# Swaps in a minibinder against a DUF3572 domain-containing protein

The target was a DUF3572 domain-containing protein from Pseudomonadota.

Target sequence: MKSEQAETIALQALSFLVRDDKLLSHFLMTTGLTPQELKKRIREPDLLGGVLDAILSNDTILLDFCNATSLSPETIVMARRALPGGFTIE

Starting binder: SKEEEIERLLRLLRRHARRARRAKKRGEPSDTPRTAAILALRLIALAPNDPELARNVMTQVIEAKFGLPMSPEAIAAEAADEDDDN

Predicted complex (target, then binder):
Amino acid sequence: MKSEQAETIALQALSFLVRDDKLLSHFLMTTGLTPQELKKRIREPDLLGGVLDAILSNDTILLDFCNATSLSPETIVMARRALPGGFTIE
Amino acid sequence: SKEEEIERLLRLLRRHARRARRAKKRGEPSDTPRTAAILALRLIALAPNDPELARNVMTQVIEAKFGLPMSPEAIAAEAADEDDDN
Repeated sequence: MKSEQAETIALQALSFLVRDDKLLSHFLMTTGLTPQELKKRIREPDLLGGVLDAILSNDTILLDFCNATSLSPETIVMARRALPGGFTIE
Repeated sequence: SKEEEIERLLRLLRRHARRARRAKKRGEPSDTPRTAAILALRLIALAPNDPELARNVMTQVIEAKFGLPMSPEAIAAEAADEDDDN
């Protein structure tokens, strides 16, 4: 997967989080980001990887995101691996 | 066309972002930031290999959601939408 596609998918995931105040608040709390930092760091691959980690952390959240975007869970995993901090399945 | 739909959705996003900022300044609750995030999802899906568009769109959504200062790009785009000022 090309990095441009992975970054775009991560930004879709961020827009999905913004739709739900509880999900967005949890993301900011666990990452320690302020809204200003989120805005400034939106170009950073590390932040974008963290957004996908938030989606991948809960099967209900992941399935809801996949339904909203018509993306497969496998596509989300591939996007995460294309961004910094990606890991093999093992 | 796809380009026309993207421009239409960008214009609609900017309108909702302005409404969200006005509601935030008045201390009023608003669903407009959620609507802007939904529009952002559609816009990004139309250009799946264009992270510059996605970043621009998400910057506007974040600014509207939290009432943050607008970027120079957002100010220029809002000026182009003069018919929505009233």

All structures and changes in binding described here were predicted by computation, and none was observed in an experiment.

## L41M/L68A

The first variant, L41M/L68A, scored level with the starting binder, which remained the working design. In the binder's second helix, L41 had rested against target Q12, whereas methionine reached target S15, F16 and R19. In the loop after the third helix, alanine gave up the contacts of L68 with target P35, Q36 and K39. The swaps may have been individually harmless, or may have offset each other.

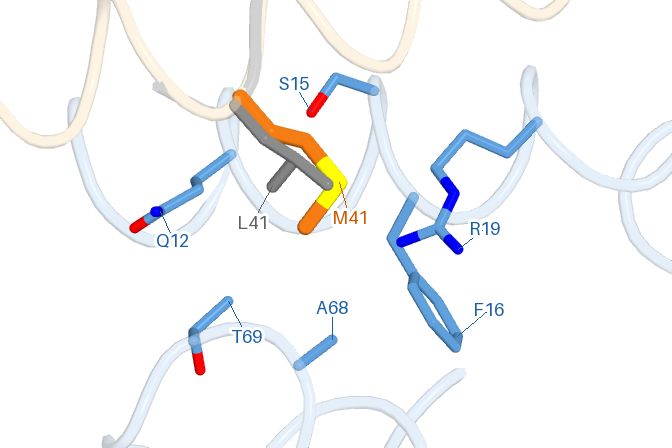
L41M near target Q12, S15, F16 and R19, with the old side chain gray, the new one orange and target residues blue. Dashes in these pictures mark polar contacts in a single prediction; a bond that most other predictions lack is treated as absent in the text.

## I44L/I62Y

I44L/I62Y was predicted to destabilize the complex severely and was discarded. In the second helix, leucine kept the contacts of I44 with target L11 and Q12 but lost T8. In the third, tyrosine added target V18 and P35 to L38 and K39, while binder T59 lost target K39. The larger ring may have crowded its neighbors, although neither swap was tested alone.

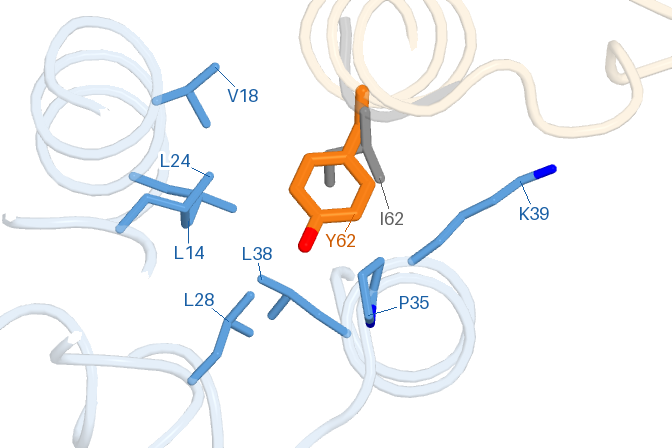
I62Y among target V18, P35, L38 and K39.

## P51L/P69Y

Predicted stability was essentially unchanged by P51L/P69Y, which was not kept. Early in the third helix, leucine retained the proline's contact with target E4 and added E7. Binder loop position 69 hydrogen-bonded to target K39 through the backbone both before and after, which may explain its tolerance of a very different side chain.

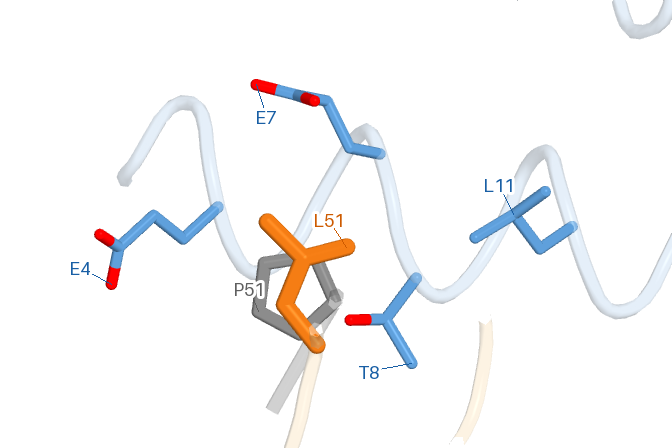
P51L beside target E4, E7, T8 and L11.

## L41S/L68F

L41S/L68F scored about the same as the working design and was set aside. Where leucine had leaned on target Q12, serine only grazed Q12 and S15. Phenylalanine, hydrophobic like the L68 it replaced, covered the same target residues, P35, Q36 and K39. The result suggested that the packing of binder L41 contributed little.

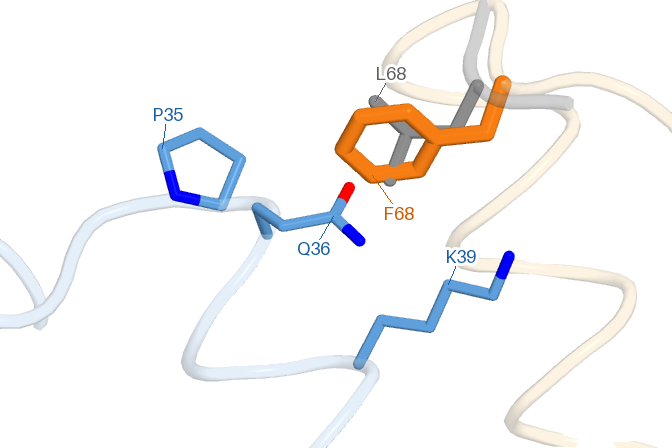
L68F with target P35, Q36 and K39.

## L41W/N49I

The variant L41W/N49I made no clear difference to predicted stability and was not retained. Tryptophan spread beyond target Q12 to S15, F16, R19, F65, A68 and T69, and a backbone hydrogen bond to Q12 appeared. Isoleucine settled against target E4 and Q5, which the loop asparagine had only brushed. However, binder R34 lost target R19 and binder I44 lost target L11, possibly cancelling any benefit of the wider coverage.

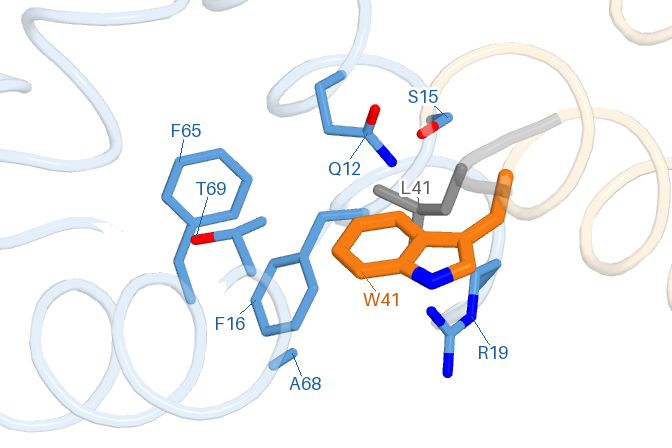
L41W amid target Q12, S15, F16, R19, F65, A68 and T69.

## R55A

R55A was predicted to stabilize the complex and became the working design. In the third helix, arginine had formed a salt bridge with target E7 and lain against I42 and R43, placing its positive charge close to that of R43. Alanine kept only the contact with target R43, which now also hydrogen-bonded to binder N56. Relief of charge repulsion plausibly outweighed the lost salt bridge. Elsewhere, the backbone hydrogen bond to target T8 passed from binder P48 to D50.

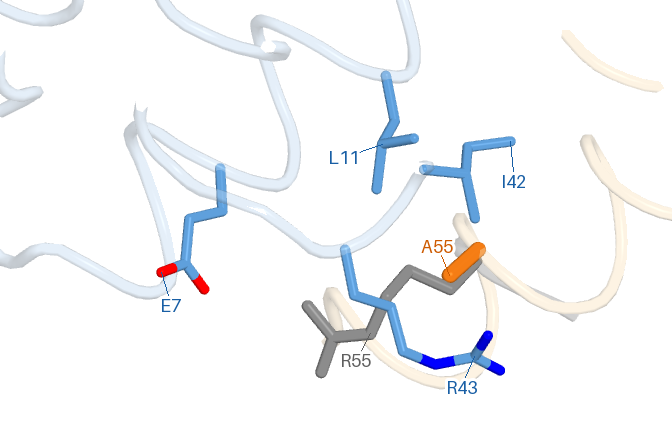
R55A near target E7, L11, I42 and R43.

## A37L/L68Q

Built on R55A, A37L/L68Q scored far below the working design and was dropped. In the second helix, A37 had fitted against target V18 and R19; leucine met S15 and R19 instead, and binder R34 and I38 both lost their contact with R19. The polar glutamine at 68 merely skimmed target Q36 and K39, losing P35. Bulk at 37 may have pushed the helix away, but the loop swap could also have contributed.

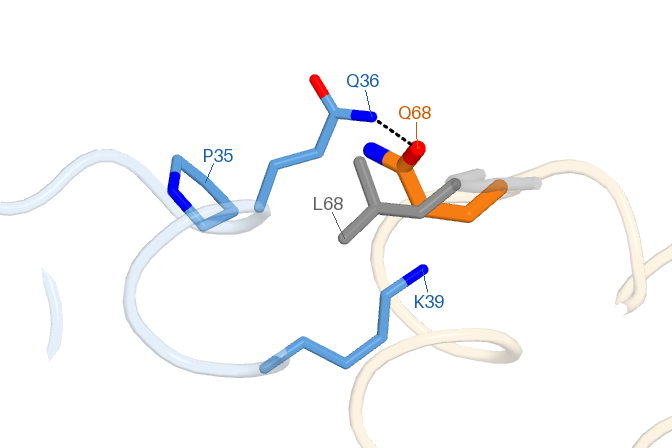
L68Q beside target P35, Q36 and K39.

## I38M

With I38M, predicted stability hardly moved, and isoleucine was kept. This second-helix residue had rested on target R19, which methionine touched only lightly, and binder L41 also lost target S15. Close packing at position 38 therefore seemed dispensable.

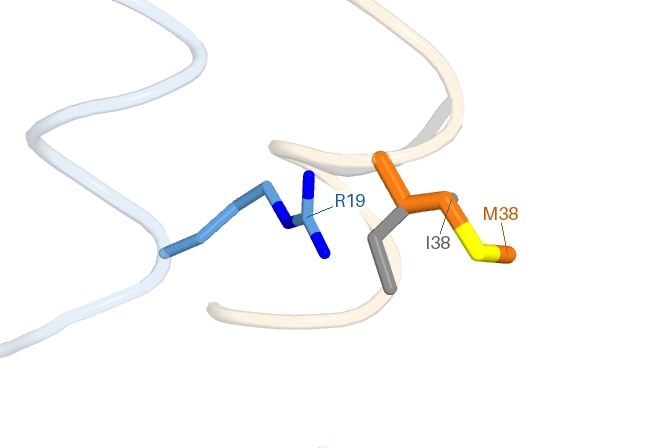
I38M next to target R19.

## L41G

L41G scored above the working design and was carried forward alongside R55A. Removing the side chain left only faint contact with target Q12 and S15, but binder I44, about a helical turn away, regained target T8 and L11. Glycine may have let the helix seat differently. Size alone was not a sufficient explanation, since serine, methionine and tryptophan had all appeared in neutral variants, albeit with partner swaps.

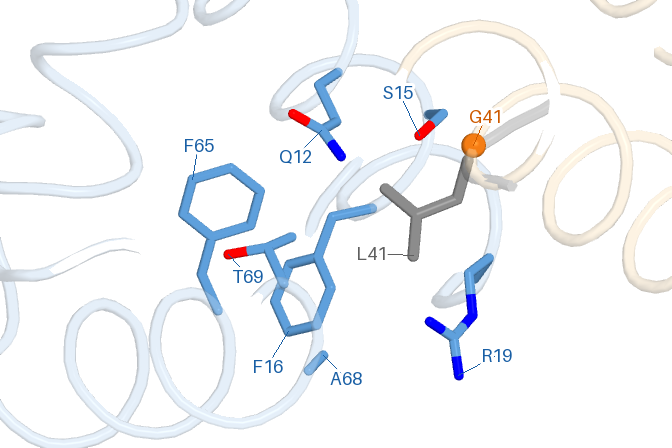
L41G facing target Q12, S15, F16 and R19.

## T32N/A47R

Together, T32N/A47R were predicted to stabilize the complex, and both entered the working design. Position 32, in the binder's second helix, had no persistent target contact as either residue. Loop position 47 only brushed target T8, whether alanine or arginine. The contacts did not explain the gain, and neither swap could be credited separately.

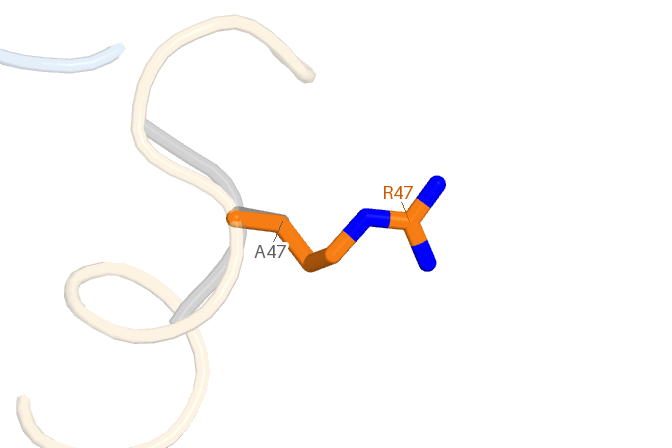
A47R, with no target residue close enough to be drawn.

## A54I/A55L

A large destabilization was predicted for A54I/A55L, so both third-helix alanines stayed. Isoleucine still met target L11, and leucine extended from target R43 to L11 and I42. Meanwhile binder M58 lost target L11, binder P51 lost target E4, and the backbone hydrogen bond from binder D50 to target T8 disappeared. The added bulk probably wedged apart a closely fitted region.

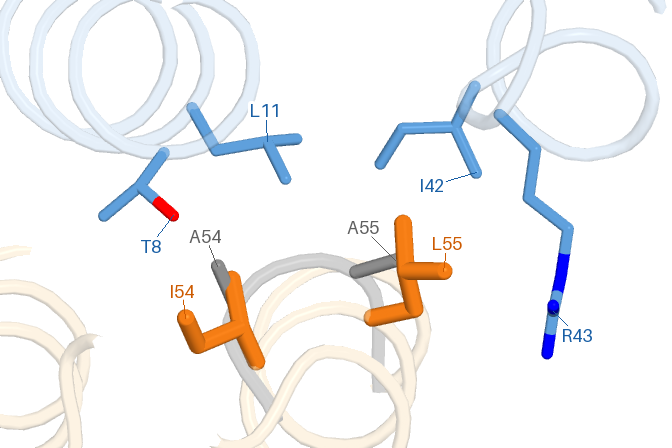
A54I and A55L with target T8, L11, I42 and R43.

## A37L/E52W

A37L/E52W scored below the working design and was rejected. Leucine added target S15 to V18 and R19, but binder R34 again lost its packing against R19. In the third helix, tryptophan replaced the salt bridge between E52 and target R43 with an uncharged contact, and binder I44 and M58 both lost target L11. Crowding at 37, the missing charge pair or both could have been responsible.

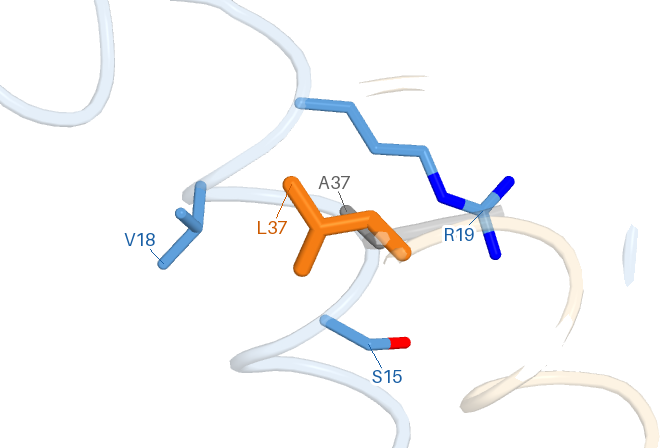
A37L against target S15, V18 and R19.

## F66W/L68H

F66W/L68H was predicted to destabilize the complex and went no further. Late in the third helix, F66 had contacted target L24 and P35, and tryptophan reached L28 and L38 as well. Histidine made no lasting contact where L68 had covered target P35, Q36 and K39. Because L68A had shed those same contacts in a neutral variant, their loss was not clearly the cause; the larger ring at 66 may also have fitted less well.

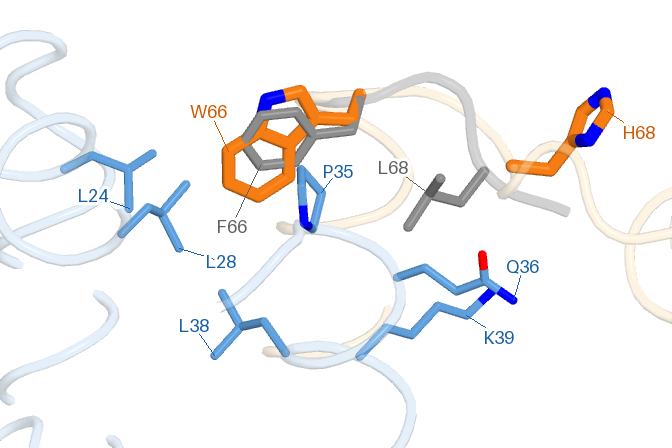
F66W and L68H near target L24, L28, P35, Q36, L38 and K39.

## A45P

A45P scored on a par with the working design and was not adopted. Proline pressed against target Q12, which alanine had scarcely reached, while binder I44 lost target L11. Proline usually disrupts helices, but its place near the end of the second helix may have limited the cost.

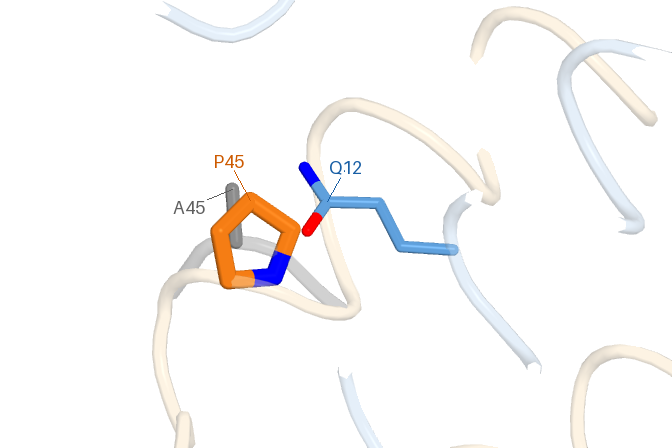
A45P beside target Q12.

## I62L

No appreciable change in stability was predicted for I62L, and the working design stood. Leucine preserved the contact with target L38 and added K39, while binder L68 lost target P35. This third-helix site apparently accepted an aliphatic side chain of the same size with different branching.

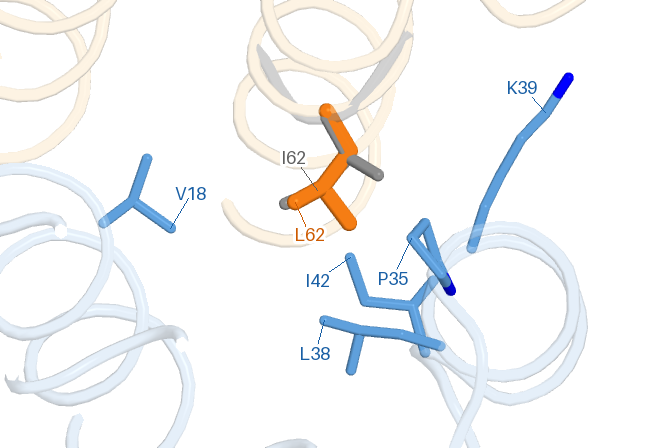
I62L among target V18, P35, L38, K39 and I42.

## R34H

The swap R34H scored about even with the working design and was left out. From the second helix, histidine reproduced both the arginine's packing against target R19 and its hydrogen bond to that residue's backbone. The interaction thus seemed not to require a long, positively charged side chain.

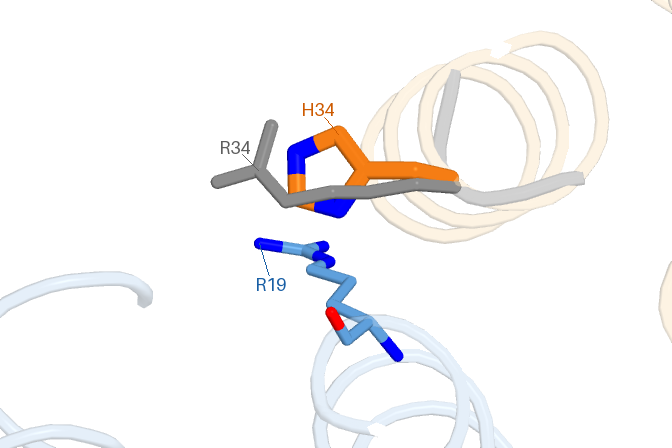
R34H next to target R19.

## N32S

N32S left predicted stability much as it was, so asparagine remained. Neither side chain engaged the target steadily from this second-helix position. The earlier gain from T32N/A47R therefore appeared not to need asparagine specifically, although this did not prove that A47R had caused it.

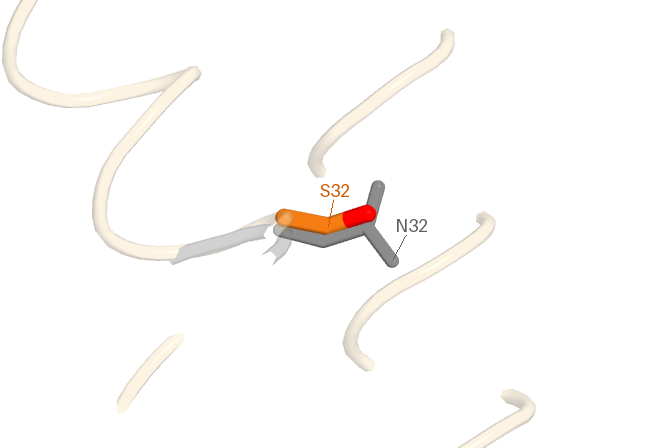
N32S, with no target residue near enough to be shown.

## G41N/V61F

G41N/V61F scored far below the working design and was discarded. Asparagine formed a hydrogen bond with target Q12, where glycine had made little contact, and in the third helix phenylalanine bore on target V18, which valine had only grazed. Yet binder A37 lost target V18, and binder R34 and I38 lost their packing against target R19. One or both larger side chains may have displaced the second helix.

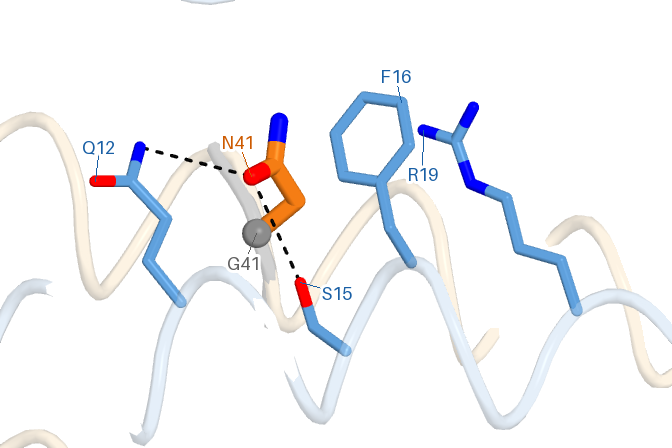
G41N facing target Q12, S15, F16 and R19.

## T32N/L41G/A47R/R55A

The best design overall carried T32N/L41G/A47R/R55A. It scored far above the starting binder, and its interface was predicted with confidence.

Final binder: SKEEEIERLLRLLRRHARRARRAKKRGEPSDNPRTAAILAGRLIALRPNDPELAANVMTQVIEAKFGLPMSPEAIAAEAADEDDDN

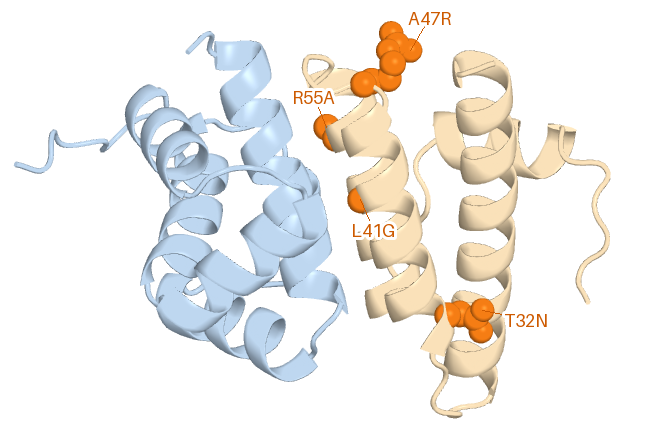
The whole final complex, with the target pale blue, the binder pale orange and side chains that differ from the start as orange spheres.

The predictions favored a hydrophobic core of moderately sized side chains. Binder I44, A54 and M58 gathered around target L11, binder I62 met target L38, and binder F66 and L68 covered target P35 and its surroundings. Leucine served equally well at 62. Around this core, binder E52, E63 and K65 formed salt bridges with target R43, K39 and D21, respectively, although their individual worth was not tested. Binder R34, A37 and I38 engaged target R19, with histidine an acceptable hydrogen-bonding substitute at 34.

The clearest predicted gains came from removing side-chain atoms: glycine at binder position 41, and alanine in place of a positive charge at 55, beside target R43. T32N/A47R helped without an evident contact. The predictions disfavored variants that enlarged binder A37, A54 with A55, V61, I62 or F66, though each involved paired swaps that left the cause uncertain. Overall, they favored small residues where the helices approached the target closely, no like charge against target R43, and keeping established contacts over adding bulk to make new ones.